# Nanobody mutations against a cyanobacterial DUF559 protein

The starting design was a 118-residue nanobody (VHH) set against a largely helical surface of a DUF559 domain-containing protein from Cyanobacteriota. All structures and binding outcomes here were predicted computationally, not measured.

Target sequence: MNNPSLYKMTLKQPRKVEWQNLSFSSVSEVKIAQALDRFGILFFPNCRGRLSTTEGRRNRECDFLVCYEGIWGILEVDGEPFHPASRAAEDHKRDGFFLDHGVSVHRFDSNECFNYPDDVVRRFLQRLKRLHSS

Starting nanobody: QVQLVETGGGLVQPGGSLKLSCAASGSILDFLRVGWYRQAPGKQRELVATMNANGGTYSEDSVKGRFTISRDNAKNTVYLQMNSLKPEDTAVYYCNALARDDLFTQYWGQGTQVTVSS

Predicted complex (target, then binder):
Amino acid sequence: MNNPSLYKMTLKQPRKVEWQNLSFSSVSEVKIAQALDRFGILFFPNCRGRLSTTEGRRNRECDFLVCYEGIWGILEVDGEPFHPASRAAEDHKRDGFFLDHGVSVHRFDSNECFNYPDDVVRRFLQRLKRLHSS
Amino acid sequence: QVQLVETGGGLVQPGGSLKLSCAASGSILDFLRVGWYRQAPGKQRELVATMNANGGTYSEDSVKGRFTISRDNAKNTVYLQMNSLKPEDTAVYYCNALARDDLFTQYWGQGTQVTVSS
């Protein structure tokens, strides 16, 4: 009687895109994953991190947790280039919690990720190395 | 500065084969990724095949099963074996390398013309 698949249907699940038995929220994320693969970079898609916040220990999601030569960083695909100021402030606050743990967050426009994913990954790595070398 | 020099292009009939070479002036083991791009007249340059530092390869769907990227580390040379060539493969083929330096510098060759026609 109680079918877990039925509960998912009634709760209106987010759309998922599959690639290499990994699930993503958008085609732009798949483009980034494919570029990371072409670069041979270790990445963890759709990760849920547990970290300290001003309100205690909380879970926070990221699109890509990436490790390059021992340096950790987050690559975020931004699907809404125009969004309310309250959402922008929430994103900045969330990024700050990761940064407090030494993990920088780097956001890239979804269209840029779709059209130029290799360039996005290259620029992400540049930013990651630049922040770590100082 | 690294120089990349492509050779092996030419005119070939449909169904034929060509092997492109890209000689590097430095060690190809120092690159994060090497690869081949192509550009047909009036079109954007597109990725064809890549090989990362760990030896993992990638080929675009349009060439998968027909084109194979490989390398010879002792000769600092990257290859593209092109089989079952079609007229739509006609393009200038460019070698590309991505350095492991702090800037992740891209190096490009001058290109070699591949023409597939009867």

Numbering runs sequentially along each chain, without an antibody scheme. The binder's L32 and R33 (CDR1) lay against target F39, while L47 (framework) and Y58 (CDR2) flanked target R38. CDR3 covered F39, Y68 and the target helix carrying R122, L125, Q126 and K129.

## F104M

Binder F104, in CDR3, contacted target Y68, R122, L125, Q126 and K129 and hydrogen-bonded to R122 through its backbone. Relative to the starting design, F104M made the nanobody a much poorer predicted binder. No reliable pose emerged, so contacts could not explain the drop.

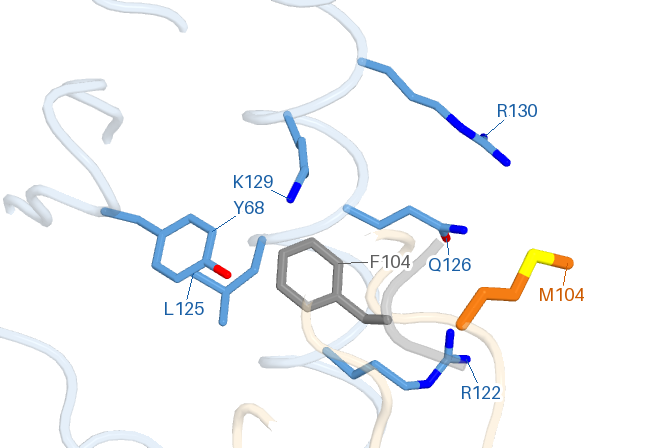
F104M beside target Y68, R122, L125, Q126 and K129, with the old side chain gray, the new one orange and target residues blue. Dashes in these pictures mark polar contacts in a single prediction; some don't hold up in repeat predictions, and the text doesn't count them.

## F104L

The same ring was replaced with leucine. The F104L variant was predicted to bind about as tightly as the starting design, which remained the lead. Leucine kept the backbone bond to target R122 and touched L125 and Q126, suggesting that aromaticity was dispensable.

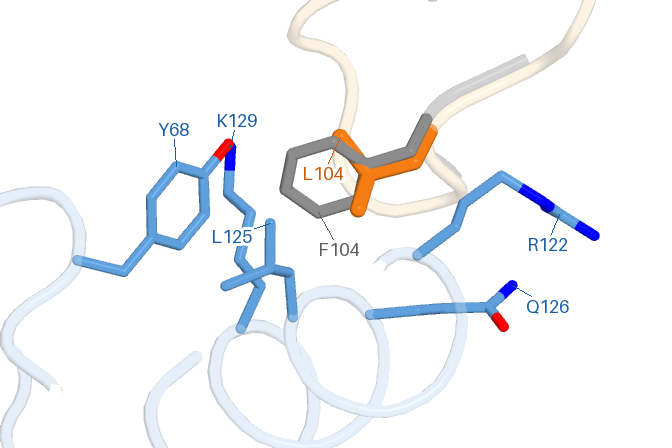
F104L with target Y68, R122, L125, Q126 and K129.

## L32I, R33K and D102T

Binder L32 and R33 both touched target F39, and R33 formed a salt bridge with D118 while lying near the like-charged R38. Binder D102 paired with target K129. The triple mutant showed a large loss of predicted affinity. Its placement was uncertain, and no single mutation could be blamed.

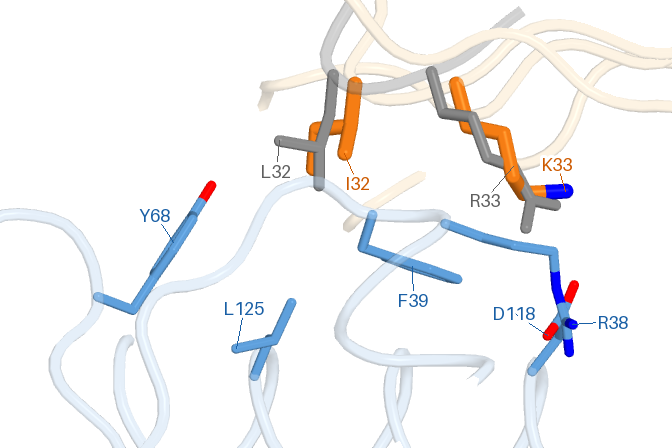
R33K and L32I near target R38, F39, Y68 and D118.

## R33L and D102E

These mutations altered the binder's partners in both salt bridges, to target D118 and K129. Together they seemed to enhance predicted affinity, and this design became the current lead. L33 still touched target F39, E102 only grazed K129, and binder N52 gained a hydrogen bond to the backbone of R38. Relieving repulsion from R38 may have outweighed the lost bridges, though neither mutation was tested alone.

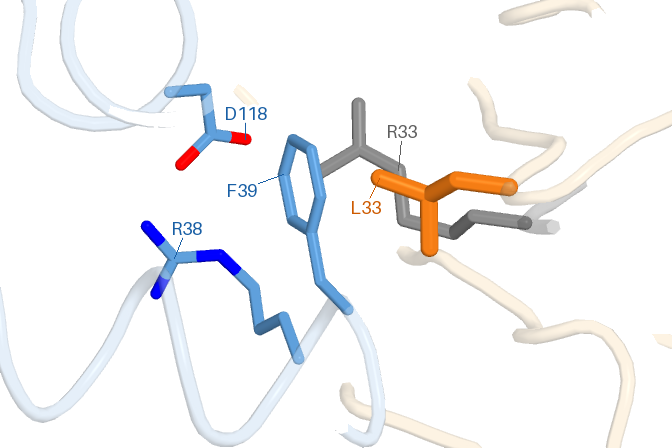
R33L with target R38, F39 and D118.

## L33V, Y58W and F104R

In the current lead, L33 touched target F39, Y58 touched R38, and F104 met Y68, L125, Q126 and K129. The three mutations seemed to strongly disfavor the modelled complex. No dependable pose was found. An arginine near target R122 and K129 could have been repelled, but the other mutations may also have contributed.

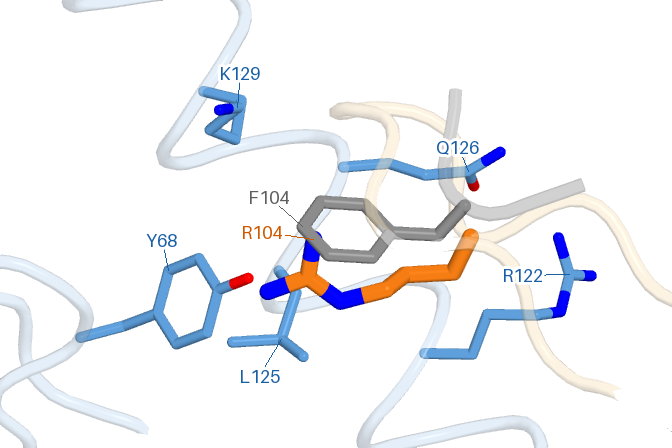
F104R laid onto the earlier design's pose, among target Y68, R122, L125, Q126 and K129.

## L32F and L33E

Both CDR1 leucines rested on target F39, and L32 also reached Y68. Relative to the current lead, L32F with L33E made a far poorer predicted binder. The nanobody could not be placed reliably. A carboxylate beside target F39 and D118 may have been costly, as may the extra bulk at 32.

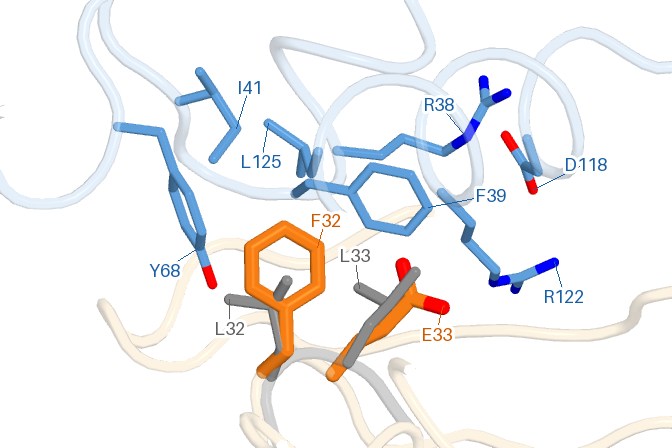
L32F and L33E near target R38, F39, Y68 and D118.

## L32D, Y58F and F104M

Binder L32 contacted target F39 and Y68, Y58 contacted R38, and F104 spanned Y68 and the L125–K129 stretch. This variant was expected to bind less tightly than the current lead. D32 hydrogen-bonded to target Y68 but sat near E69, a possible source of repulsion. F58 and M104 stayed engaged, and new hydrogen bonds from CDR3 to target K129 and S133 apparently did not compensate.

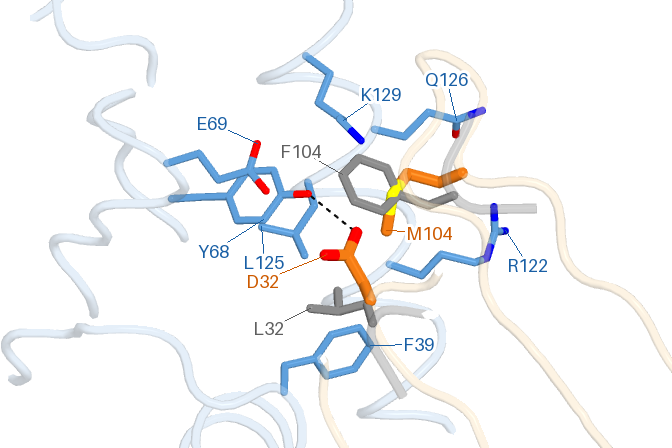
F104M and L32D with target F39, Y68, E69, R122, L125, Q126 and K129.

## L32F, L33E and Y58D

The earlier CDR1 pair, at the contact with target F39, was combined with replacement of the tyrosine against R38. Compared with the current lead, this design showed a steep loss of computed affinity. It gave no credible pose, so an acid at 58, though opposite in charge to R38, did not rescue the pair.

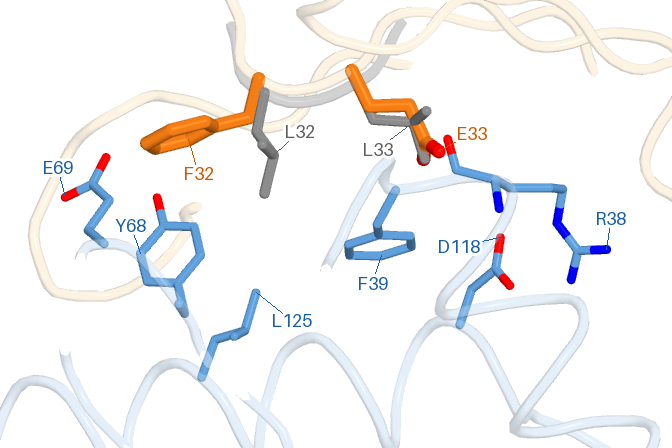
L32F and L33E laid onto the earlier design's pose, near target R38, F39, Y68, E69 and D118.

## L98I

Binder L98, in CDR3, sat against target F39 and R122. L98I seemed to enhance predicted affinity and was carried into the current lead. Isoleucine kept both contacts, while binder F104 regained its backbone bond to R122 and L32 lost contact with Y68. Branching nearer the backbone may have settled CDR3 against the helix.

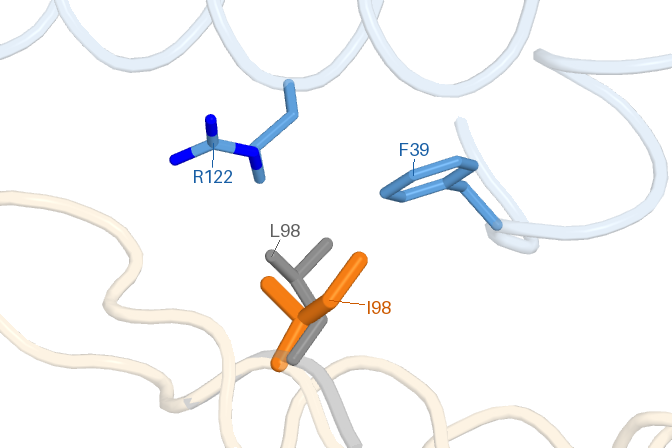
L98I with target F39 and R122.

## N52K, L103A and F104M

Binder N52 touched target F39 and bonded to the R38 backbone. L103 and F104 made backbone bonds to Q126 and R122, respectively. Relative to the current lead, these mutations seemed to sharply disfavor the predicted complex. Both CDR3 bonds survived, but K52 lost the bond to R38 and M104 missed Y68 and K129. Losing that anchor while adding positive charge near R38 was one plausible cause.

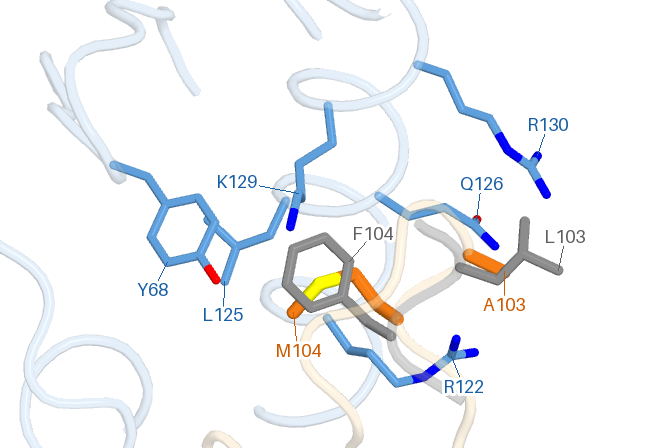
F104M and L103A with target Y68, R122, L125, Q126 and K129.

## N54F, G56N and F104L

In CDR2, N54 brushed target G40 and G56 had no consistent partner, while F104 lay across Y68 and the helix. The three mutations made a better predicted binder, which became the current lead. F54 and N56 stayed peripheral, and L104 kept the helix contacts but not Y68. Binder D101 gained a backbone bond to target K129, and Q106 contacted R122. CDR3 may have seated better, but F104L alone had earlier been neutral, so the credit could not be assigned.

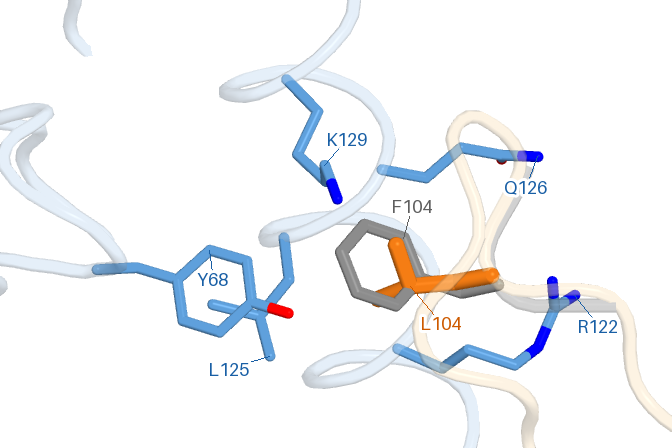
F104L among target Y68, R122, L125, Q126 and K129.

## L104M

Binder L104 touched target L125, Q126 and K129 and bonded to R122 through its backbone. The L104M variant was predicted to bind about as tightly as the current lead and was not kept. Methionine additionally reached Y68, and the backbone bond to K129 passed from binder D101 to R100. Given its poor showing in the starting design, methionine's suitability apparently depended on the surrounding sequence.

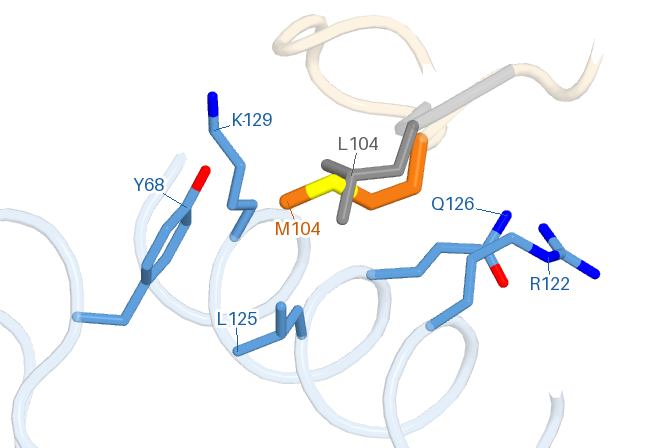
L104M with target Y68, R122, L125, Q126 and K129.

## R100Q and D101N

Binder R100 skimmed target E69 and K129, and D101 made a backbone bond to K129. The double mutant showed essentially no change in predicted affinity, leaving the current lead in place. Q100 and N101 made only faint contacts, suggesting that these two charges and that bond contributed little overall.

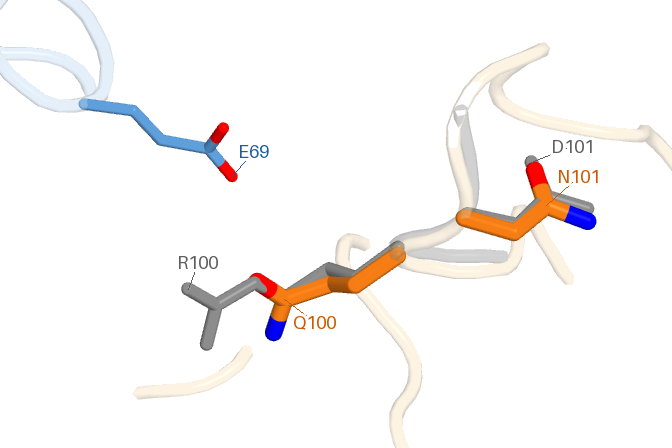
R100Q and D101N near target E69.

## L33F, D101A and E102S

Binder L33 touched target F39, D101 bonded to K129, and E102 lightly met the same lysine. The combination seemed to diminish predicted affinity. F33 reached both R38 and F39, but A101 and S102 had no stable contacts. Removing two acids near K129 may have hurt, or the ring may have fitted less well.

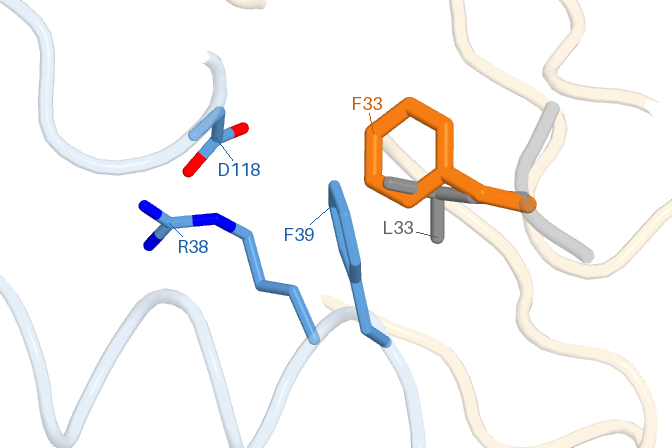
L33F with target R38, F39 and D118.

## T50I, Y58Q and D101N

In CDR2, T50 lightly touched target R38 and Y58 lay against it, while D101 in CDR3 bonded to K129. Relative to the current lead, the mutations seemed to disfavor the modelled complex. I50 and Q58 both contacted R38, but binder L47 lost that contact and N52 lost its hold on R38 and F39. Since D101N had been tolerated alongside R100Q, rearrangement around R38 was the likelier cause.

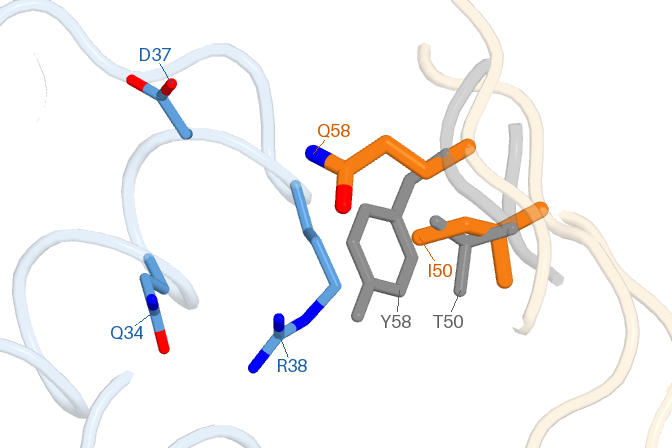
Y58Q and T50I with target Q34, D37 and R38.

## What the target favors

The best design carried R33L, N54F, G56N, L98I, D102E and F104L. It was predicted to bind far better than the start, with a confidently modelled interface.

Final nanobody: QVQLVETGGGLVQPGGSLKLSCAASGSILDFLLVGWYRQAPGKQRELVATMNAFGNTYSEDSVKGRFTISRDNAKNTVYLQMNSLKPEDTAVYYCNAIARDELLTQYWGQGTQVTVSS

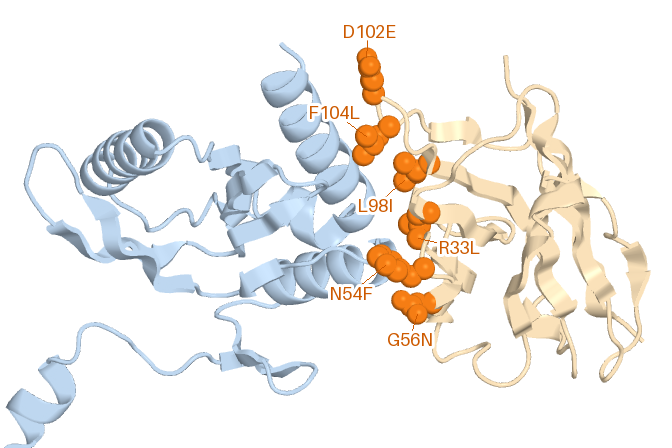
The final complex, with the target pale blue, the binder pale orange and side chains that differ from the start as orange spheres.

The predictions favored aliphatic side chains around target F39: leucines at binder positions 32 and 33, and isoleucine at 98. Around target R38, they favored keeping binder L47, an aromatic at 58, and N52 with its hydrogen bond to the target backbone. Along the R122–K129 helix, they favored backbone bonds from binder 103 and 104 and a hydrophobic side chain at 104, where leucine sufficed and methionine depended on context. The original salt bridges appeared dispensable.

Designs with acids at 32 or 33, lysine at 52 or arginine at 104 fared worse. These always came with other mutations, so the predictions argued only tentatively for avoiding them.